Reading a mixed polar and aromatic site on a glutathione S-transferase

The target is a glutathione S-transferase from Saprolegniaceae, one of a family of enzymes that attach glutathione to small molecules. The site studied here poses a mixed chemical problem. Tyrosines and phenylalanines offer broad aromatic faces, several lysines carry positive charge, and a stretch with serine, aspartate and proline asks for something in between. A binder must cover the greasy parts without leaving the polar parts unsatisfied. The starting design is a 75-residue minibinder that meets this surface with three helices. All structures and all verdicts below were computed, not measured, so whether any of these designs really binds is unknown.

Target sequence: MTQPTLKLTYFDASGRAELTRLALFLNDVSFEDERLSYEEFLVLKPTLPFKQLPTLAVDGEVFTQSHGMARYVGALTGLYPTSDPLGAYRVDEILATSDDITGKLLPYFYESDPEKKLAIAKELAAEALPALFAGLEARLVTAASKGPYLLGDKLSLADIELFVMRMNLQSGKMVGLPTTLCDGYPRWQAIADAVAALPKVQAWYVTHP

Starting binder: LSPAEKEEILQEAADDMAFVVALFNHSADEVERIAQLIIDRVRDDLTPEQVAELEKKKDQFVEDVKLRDRVQAQQ

Modelled complex:
């Protein structure tokens, strides 16, 4: 079966596309990495199924939903274990937890008043994020007793997502949230470190800093 | 347009401004320019009071970016 023609459309930022980009790149799957400015997005927006990015065109058919496209690409590349239902569930549990963390951050992102925004950040850092991170860490410890990754020696979308989540939290872009917030979760850090150490991940960020 | 439709347009525009700040590391001038573009695209669909609300949110997000830039400059 020939590889599909893939075009991933997002912004020139990590955001919701980075998991899919890394899944493709780490396995040498050819794709068009289309990166729009916000001005270009505003022109395109009315033509999109949900007025949102990312989208993945597969042989010209435009698909949506960032984790759906990541699972599709993961199935193509072996990063999503389609023949191991429990392994797939462990991956999905981590991806869903990432969505929950993003959901907690939304009030912070959408607050326009800088004083209120900092107050929200303080509350998130004190309780809501540590509670989710502790739950995440507990699941990682339970699942990954052997090997460098969630599923042991086999890299999956979950490991890549854990790396991307850490990268975003450490970026310094979220004023009022300490860049050290995820440091106290050793299994998460070990998995993210193992992903960061991959030569192709390092090569990706040399050309996409 | 109905009042509900105008409120939806207002909320979408405000969300777009927040998204620009959250996703990109734009300068305060770039954020202001893009936020004004967002406002101008919807201005004719909104009441003057709703436009003023978006202008206020634009100014607040610009101040947020200035704060972020000051913090990043110290690191």
């Amino acid at each position: 079966m020939t590889q599909p023609t893939l075009k991933l459309t997002y912004f020139d930022a990590s955001g919701r596309a980075e998991l899919t980009r890394l899944a493709l790149f780490l396995n040498d799957v050819s794709f068009e990495d289309e990166r729009l400015s916000y001005e270009e997005f505003l022109v395109l927006k009315p033509t999109l199924p949900f007025k949102q990015l990312p989208t993945l065109a597969v042989d010209g058919e435009v698909f949506t939903q960032s984790h759906g496209m990541a699972r599709y690409v993961g199935a193509l590349t072996g990063l999503y274990p389609t023949s191991d239902p429990l392994g797939a569930y462990r991956v999905d549990e981590i991806l869903a937890t990432s969505d929950d963390i993003t959901g907690k951050l939304l009030p912070y992102f959408y607050e326009s008043d800088p004083e209120k925004k900092l107050a929200i950040a303080k509350e998130l850092a004190a309780e809501a994020l540590p509670a989710l991170f502790a739950g995440l860490e507990a699941r990682l410890v339970t699942a990954a007793s052997k090997g460098p990754y969630l599923l042991g020696d086999k890299l999956s979308l979950a490991d890549i997502e854990l790396f991307v989540m850490r990268m975003n939290l450490q970026s310094g872009k979220m004023v009022g949230l300490p860049t050290t917030l995820c440091d106290g979760y050793p299994r998460w850090q070990a998995i993210a470190d193992a992903v960061a150490a991959l030569p192709k991940v390092q090569a990706w960020y040399v050309t996409h800093p | 347009l109905s009042p509900a439709e105008k409120e939806e347009i207002l909320q979408e525009a405000a969300d777009d401004m927040a998204f620009v700040v959250a996703l990109f590391n734009h300068s305060a001038d770039e954020v202001e320019r893009i936020a004004q573009l967002i406002i101008d695209r919807v201005r004719d669909d909104l009441t003057p009071e709703q436009v003023a609300e978006l202008e206020k949110k634009k100014d607040q997000f610009v101040e947020d970016v200035k704060l972020r830039d000051r913090v990043q400059a110290q690191q």

1. The first round tested Leu23→Pro, near the end of the binder's helix 1. Leu23 lay against target Tyr10, Phe11 and Ala13, and its backbone hydrogen-bonded to target Lys173. With Leu23→Pro, the binder was predicted to grip the target about the same, so the starting design stayed the incumbent. Pro23 only grazed Ala13. The contacts do not explain why so much could be lost at so little predicted cost.

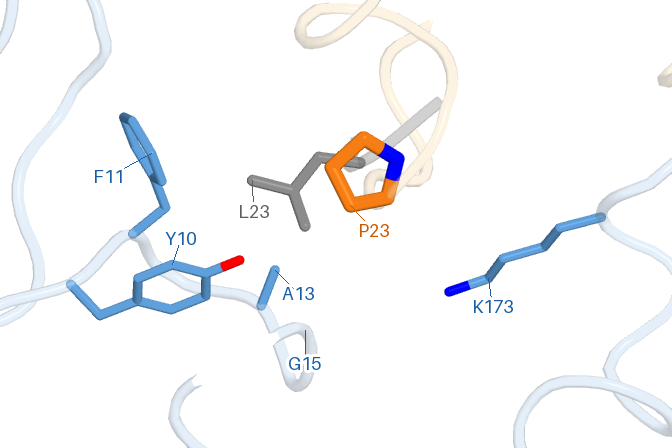
Leu23→Pro beside target residues Tyr10, Phe11, Ala13, Gly15 and Lys173, with the old side chain gray, the new one orange and the target blue. Here and below, any dashes link polar atoms that lie close in one sampled model; the text goes by what most predictions agree on, which may be fewer bonds.

2. The next edit was Gln72→Leu, late in helix 3, where the glutamine made only slight contact with target Gly172 and Lys173. Once Gln72→Leu was made, the modelled interaction with the target was strengthened, and this variant became the incumbent. Leu72 settled against Gly172, while Phe24, in the loop after helix 1, moved from target Phe11 and Tyr38 to Phe109, Lys173 and Met174. A nonpolar side chain probably loses less than glutamine does when it is pressed against a surface offering it no polar partner.

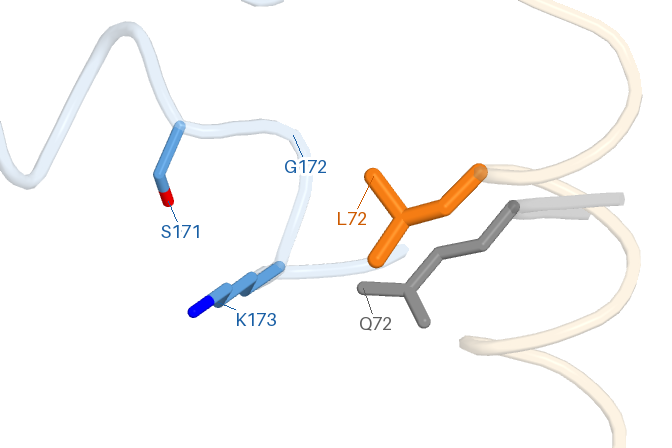
Gln72→Leu beside target residues Ser171, Gly172 and Lys173.

3. Ala22→Val added bulk on helix 1, where the alanine touched target Phe109. The Ala22→Val variant was expected to keep the affinity of the incumbent, which therefore stayed in place. Val22 met the same phenylalanine. The extra size seems to have been tolerated without opening any new contact.

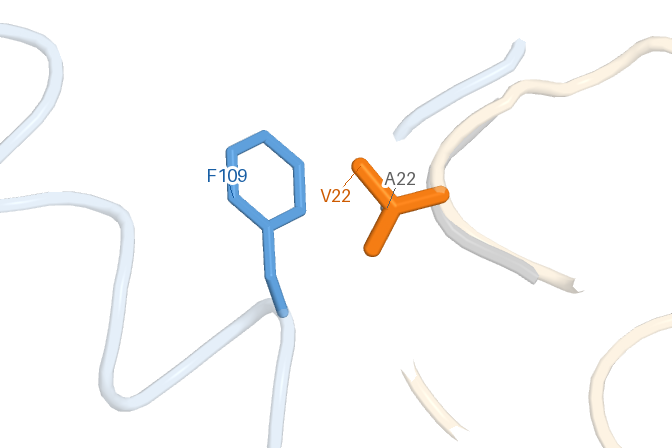
Ala22→Val beside target residue Phe109.

4. Asp64→Ile replaced a charged residue in the middle of helix 3. Asp64 had formed a salt bridge with target Lys117. With Asp64→Ile in place, the binder was predicted to outperform the incumbent, and the edit was carried forward. Ile64 gave up the salt bridge but reached Ser112 and Pro114 as well as Lys117. Nonpolar contact with the proline and with the carbon chain of the lysine may have outweighed the lost charge pair.

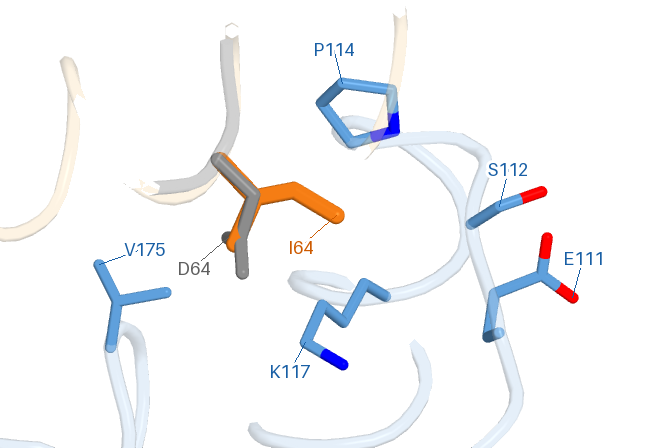
Asp64→Ile beside target residues Glu111, Ser112, Pro114, Lys117 and Val175.

5. Asp15→Ser trimmed a helix 1 residue that rested on target Tyr110. With Asp15→Ser, the binder was predicted to grip the target about the same, and the incumbent did not change. Ser15 kept only a faint touch on Tyr110. Asp15 had no charged partner on the target, which may be why its charge was not missed.

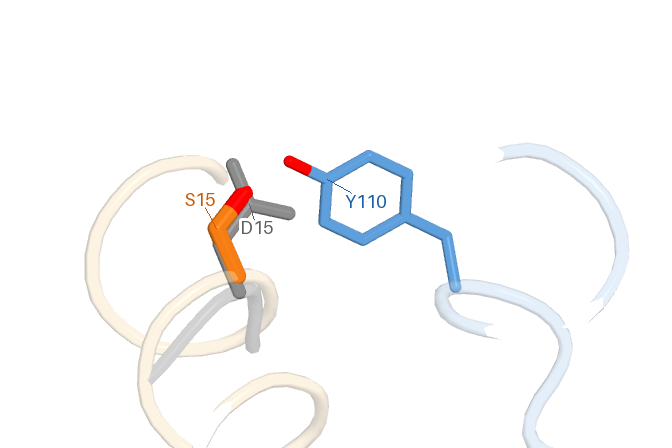
Asp15→Ser beside target residue Tyr110.

6. Lys57→His changed a helix 3 residue that lay along target Ser112. Once Lys57→His was made, the modelled interaction with the target was preserved as in the incumbent, which stayed. His57 still touched Ser112 and added a hydrogen bond to it, while Phe24 lost its contact with target Tyr38. The gain and the loss may roughly have cancelled.

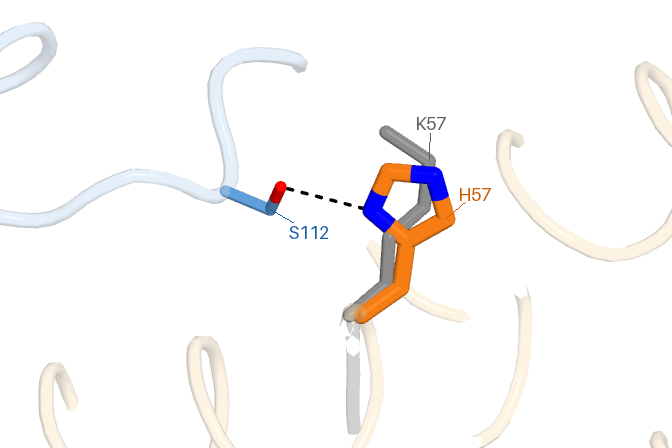
Lys57→His beside target residue Ser112.

7. This round joined Asp16→Thr + Phe19→Ile + Leu67→Phe. On helix 1, Asp16 paired with target Lys45 and hydrogen-bonded to Tyr38, and Phe19 covered Phe11 and Tyr38; on helix 3, Leu67 touched Leu118 and Val175. The triple variant was expected to lose affinity for the target, and the incumbent stayed. Thr16 kept contact with Tyr38 but not the salt bridge, Ile19 turned up against Tyr110, and Phe67 reached only Val175. Loss of the charge pair with Lys45 is one plausible cause, but the three edits cannot be separated here.

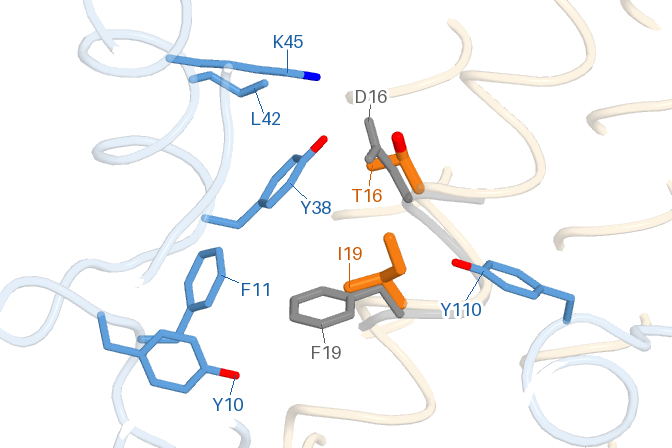
Asp16→Thr and Phe19→Ile beside target residues Tyr10, Phe11, Tyr38, Leu42, Lys45 and Tyr110.

8. Glu12→Asp + Ile34→Tyr + Gln60→Val touched all three helices. Glu12 held salt bridges with target Lys45 and Lys51, Ile34 lay on Tyr38, and Gln60 hydrogen-bonded to Ser112 while also touching Asp113 and Pro114. With these edits in place, the binder was predicted to underperform the incumbent by a wide margin, so none was kept. Asp12 lost the target altogether, Tyr34 met Tyr38 and Glu39, and Val60 kept only Pro114. Valine cannot replace the side-chain hydrogen bond of glutamine, though the blame may be shared.

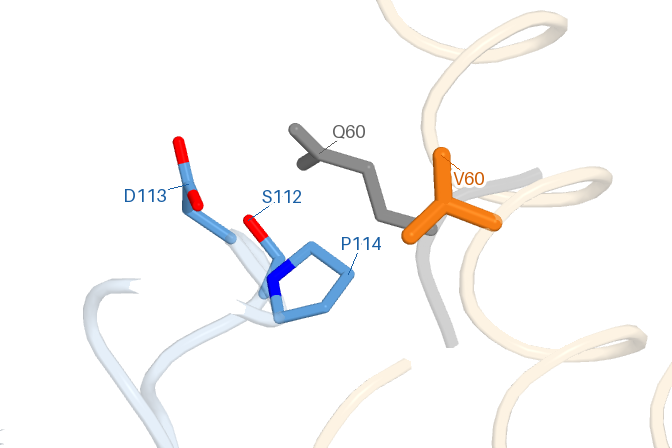
Gln60→Val beside target residues Ser112, Asp113 and Pro114.

9. Leu72→Gln restored the original residue on helix 3, in place of the leucine that lay against target Gly172. With Leu72→Gln, the binder was predicted to grip the target about the same, and the incumbent, with Leu72, stayed. Gln72 now hydrogen-bonded to the backbone of Gly172. That bond may make up for the lost nonpolar contact, so the earlier advantage of leucine seems to depend on the rest of the design.

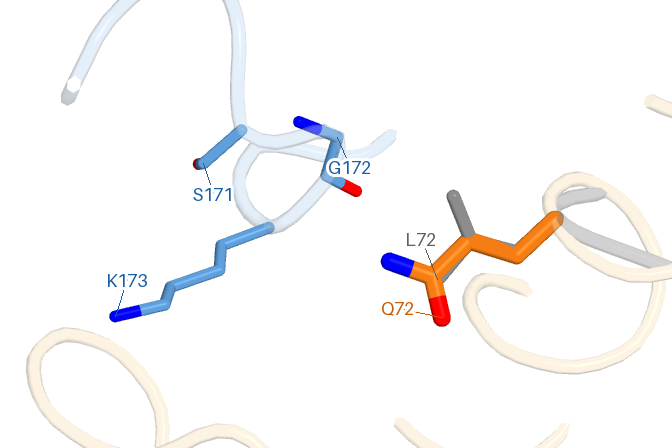
Leu72→Gln beside target residues Ser171, Gly172 and Lys173.

10. Leu23→Ile returned to the helix 1 residue that touched target Tyr10, Phe11 and Ala13. Once Leu23→Ile was made, the modelled interaction with the target was preserved as in the incumbent, which stayed. Ile23 kept Tyr10 and Ala13 but not Phe11 or the backbone bond to Lys173. Isoleucine is as greasy as leucine and similar in size, which probably explains the small effect.

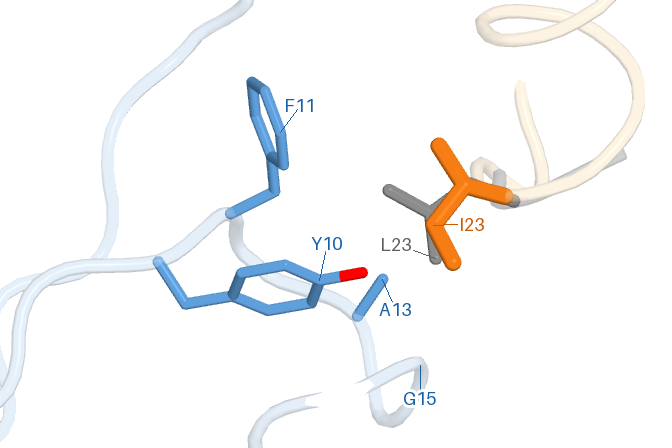
Leu23→Ile beside target residues Tyr10, Phe11, Ala13 and Gly15.

11. Glu12→Lys reversed the charge on helix 1 at the residue paired with target Lys45 and Lys51. The Glu12→Lys variant was expected to keep the affinity of the incumbent, which stayed. Lys12 made no lasting contact, and Asp16 also lost its bonds to Tyr38 and Lys45. Like charges should repel here, so the contacts do not explain the even result.

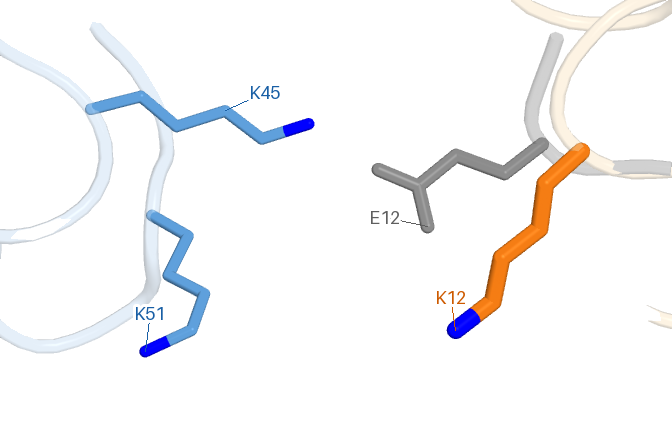
Glu12→Lys beside target residues Lys45 and Lys51.

12. Asp15→Tyr + Phe61→Ser + Leu67→Val combined one edit on helix 1 with two on helix 3. Asp15 touched target Tyr110, Phe61 covered Glu111 and Ser112, and Leu67 met Leu118 and Val175. With the three in place, the binder was predicted to underperform the incumbent, which stayed. Tyr15 gained a hydrogen bond to Tyr110, but Ser61 touched nothing, Val67 kept only Val175, and Gln60 lost its bond to Ser112. Serine is too small to replace the phenylalanine's coverage, a likely but unisolated cause.

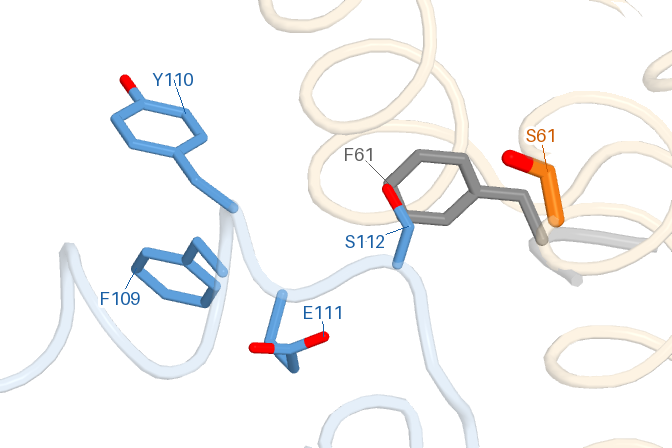
Phe61→Ser beside target residues Phe109, Tyr110, Glu111 and Ser112.

13. Leu23→Tyr + Ile38→Met + Leu72→Thr put one edit on each helix. Leu23 touched target Tyr10, Phe11 and Ala13, Ile38 lay on Tyr38, and Leu72 on Gly172. With this trio, the binder was predicted to grip the target worse, and the incumbent stayed. Tyr23 touched Gly15 instead of its old partners, Met38 held on to Tyr38, and Thr72 scarcely met Gly172. Tyrosine may be too bulky for the place leucine filled, but the edits were not tested apart.

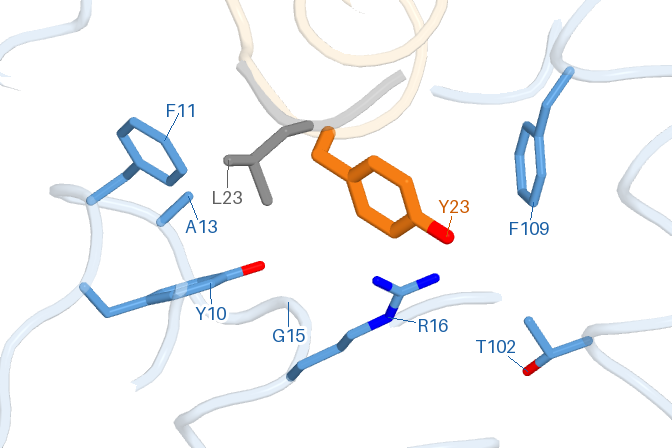
Leu23→Tyr beside target residues Tyr10, Phe11, Ala13, Gly15, Arg16, Thr102 and Phe109.

14. Arg33→Met + Leu37→Ile + Gln60→Tyr changed two helix 2 residues and one on helix 3. Arg33 was only lightly in touch with target Glu39, Leu37 lay on Glu39 and Leu42, and Gln60 bonded to Ser112 beside Asp113 and Pro114. Once these edits were made, the modelled interaction with the target was undermined, and the incumbent stayed. Met33 had no contact, Ile37 kept only Glu39, and Tyr60 touched the same three residues without the hydrogen bond. Losing that bond may have contributed.

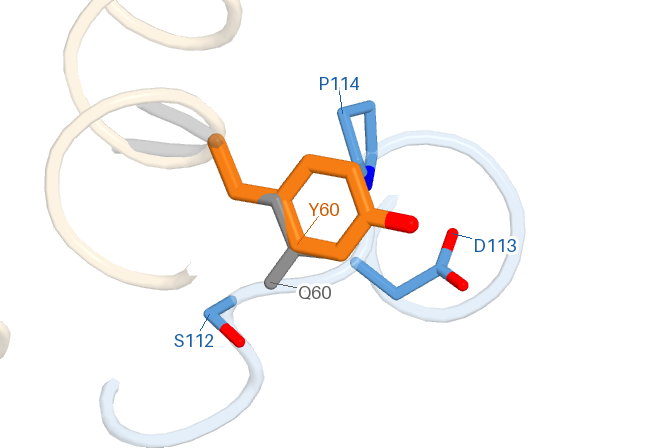
Gln60→Tyr beside target residues Ser112, Asp113 and Pro114.

15. Phe19→Glu + Phe24→Ile + Leu72→Gln removed two aromatic rings. Phe19 covered target Phe11 and Tyr38, Phe24 touched Phe11, Ala13 and Tyr38, and Leu72 met Gly172. This variant was expected to keep the affinity of the incumbent, which stayed. Glu19 hydrogen-bonded to Tyr38, Ile24 kept Phe11, and Gln72 bonded to the backbone of Gly172. New polar bonds may have offset the lost aromatic contact.

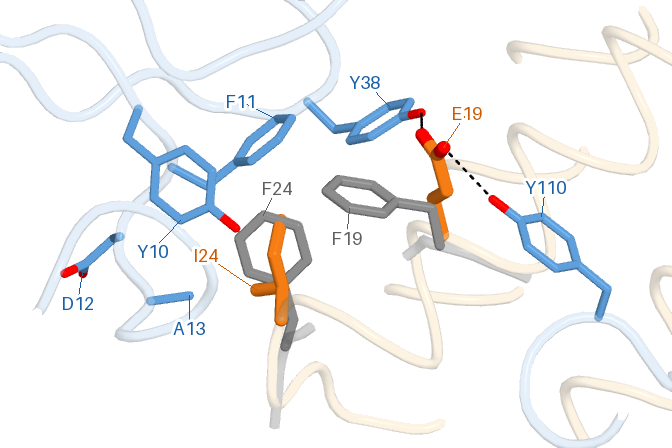
Phe19→Glu and Phe24→Ile beside target residues Tyr10, Phe11, Asp12, Ala13, Tyr38 and Tyr110.

16. Leu23→Asn + Phe24→Tyr + Gln60→His came next. Leu23 and Phe24 both touched target Phe11 and Ala13, and Gln60 bonded to Ser112. With the trio in place, the binder was predicted to underperform the incumbent, which stayed. Asn23 hydrogen-bonded to Tyr38, Tyr24 moved to Lys173, and His60 kept its neighbors but not the bond to Ser112. Polar asparagine is a poor substitute for leucine in greasy surroundings, which may be part of the cause.

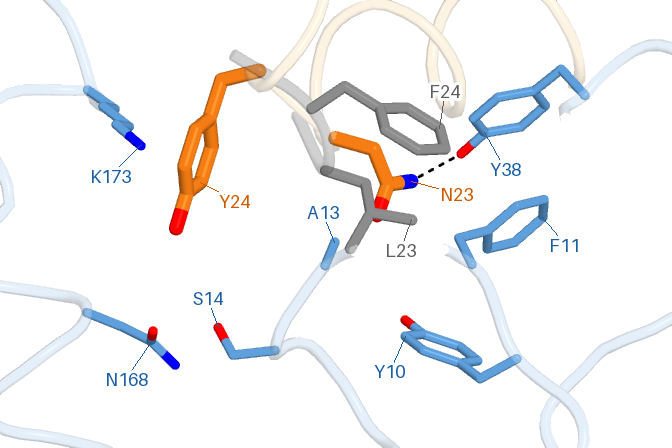
Leu23→Asn and Phe24→Tyr beside target residues Tyr10, Phe11, Ala13, Ser14, Tyr38, Asn168 and Lys173.

17. Phe19→Ile was now tried alone, on the helix 1 residue that covered target Phe11 and Tyr38. With Phe19→Ile, the binder was predicted to grip the target about the same, and the incumbent stayed. Ile19 kept Tyr38 but lost Phe11. A nonpolar side chain without a ring seems sufficient here, which suggests that this edit alone did not sink the earlier trio with Asp16→Thr and Leu67→Phe.

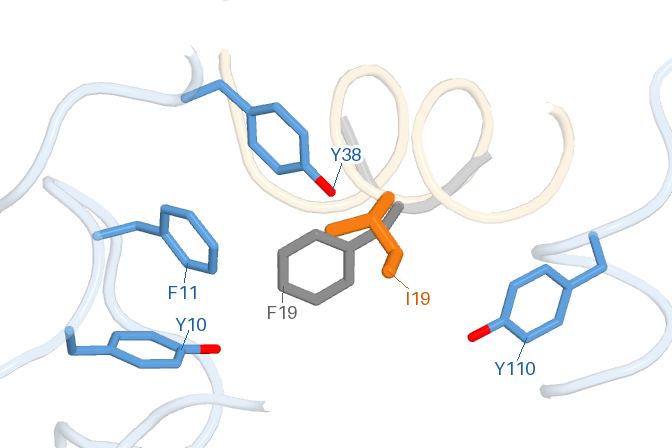
Phe19→Ile beside target residues Tyr10, Phe11, Tyr38 and Tyr110.

18. Phe19→Gln + Phe24→Gly + Val71→Ala reduced the binder's greasy surface at three places. Phe19 covered target Phe11 and Tyr38, Phe24 touched Phe11, Ala13 and Tyr38, and Val71, on helix 3, just reached Val175. Once these edits were made, the modelled interaction with the target was strengthened, and the variant became the incumbent. Gln19 kept both aromatic contacts and added a hydrogen bond to Tyr38; Gly24 and Ala71 gave up nearly everything. Nearby, Asn25 bonded to the backbone of Asp12. Glutamine's mix of reach and polarity may suit Tyr38, but the gain belongs to the trio.

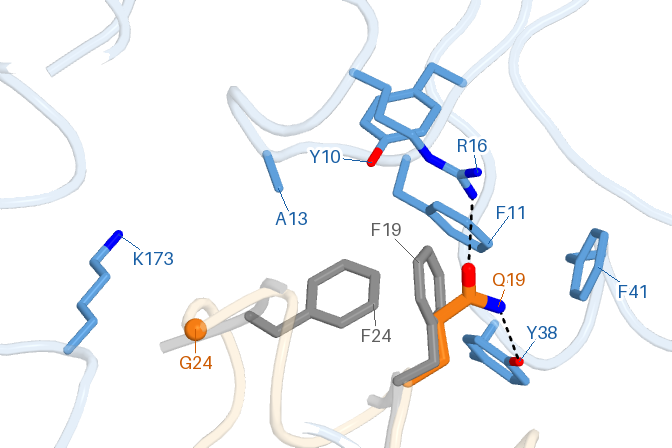
Phe19→Gln and Phe24→Gly beside target residues Tyr10, Phe11, Ala13, Arg16, Tyr38, Phe41 and Lys173.

This last incumbent is the best design overall. It carries Phe19→Gln, Phe24→Gly, Asp64→Ile, Val71→Ala and Gln72→Leu, and is predicted to bind far better than the starting design.

Best binder: LSPAEKEEILQEAADDMAQVVALGNHSADEVERIAQLIIDRVRDDLTPEQVAELEKKKDQFVEIVKLRDRALAQQ

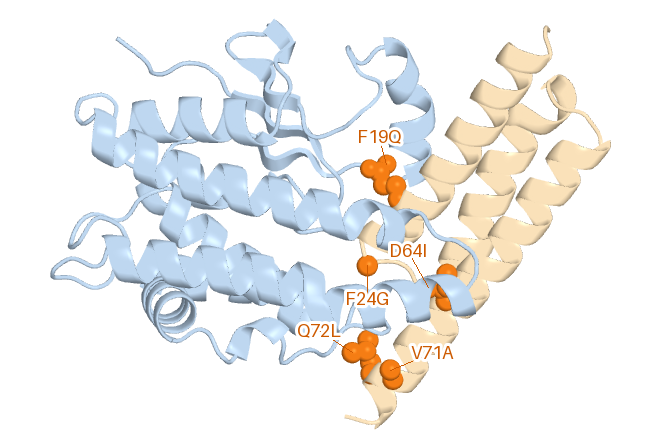
The whole complex, target pale blue and binder pale orange, with the side chains that differ from the starting design as orange spheres.

What this target wants, as far as the predictions favor anything, is a greasy core with well-placed polar contacts. The clearest single lesson is at binder position 64, where isoleucine, lying against target Ser112, Pro114 and Lys117, was favored over a salt bridge. Position 60 favors glutamine, which both touches this region and hydrogen-bonds to Ser112; valine, tyrosine and histidine all lost that bond and appeared only in losing combinations. Keeping Phe61 and Leu67 is prudent for the same reason, though neither was tested alone.

On helix 1, position 19 must deal with Tyr38. Isoleucine was tolerated there, and glutamine came with a gain, but only in company. Position 23 accepted isoleucine and even proline; tyrosine and asparagine are better avoided, with the doubt that other edits came with them. Asp16 is worth keeping for Tyr38 and Lys45, while Glu12, despite its salt bridges, could be replaced by lysine at no predicted cost. At position 72 leucine helped at first, yet glutamine later did as well. The broader caution is to avoid trading a residue that both fills space and bonds for one that does only half the job, and to test edits singly before crediting or blaming any of them.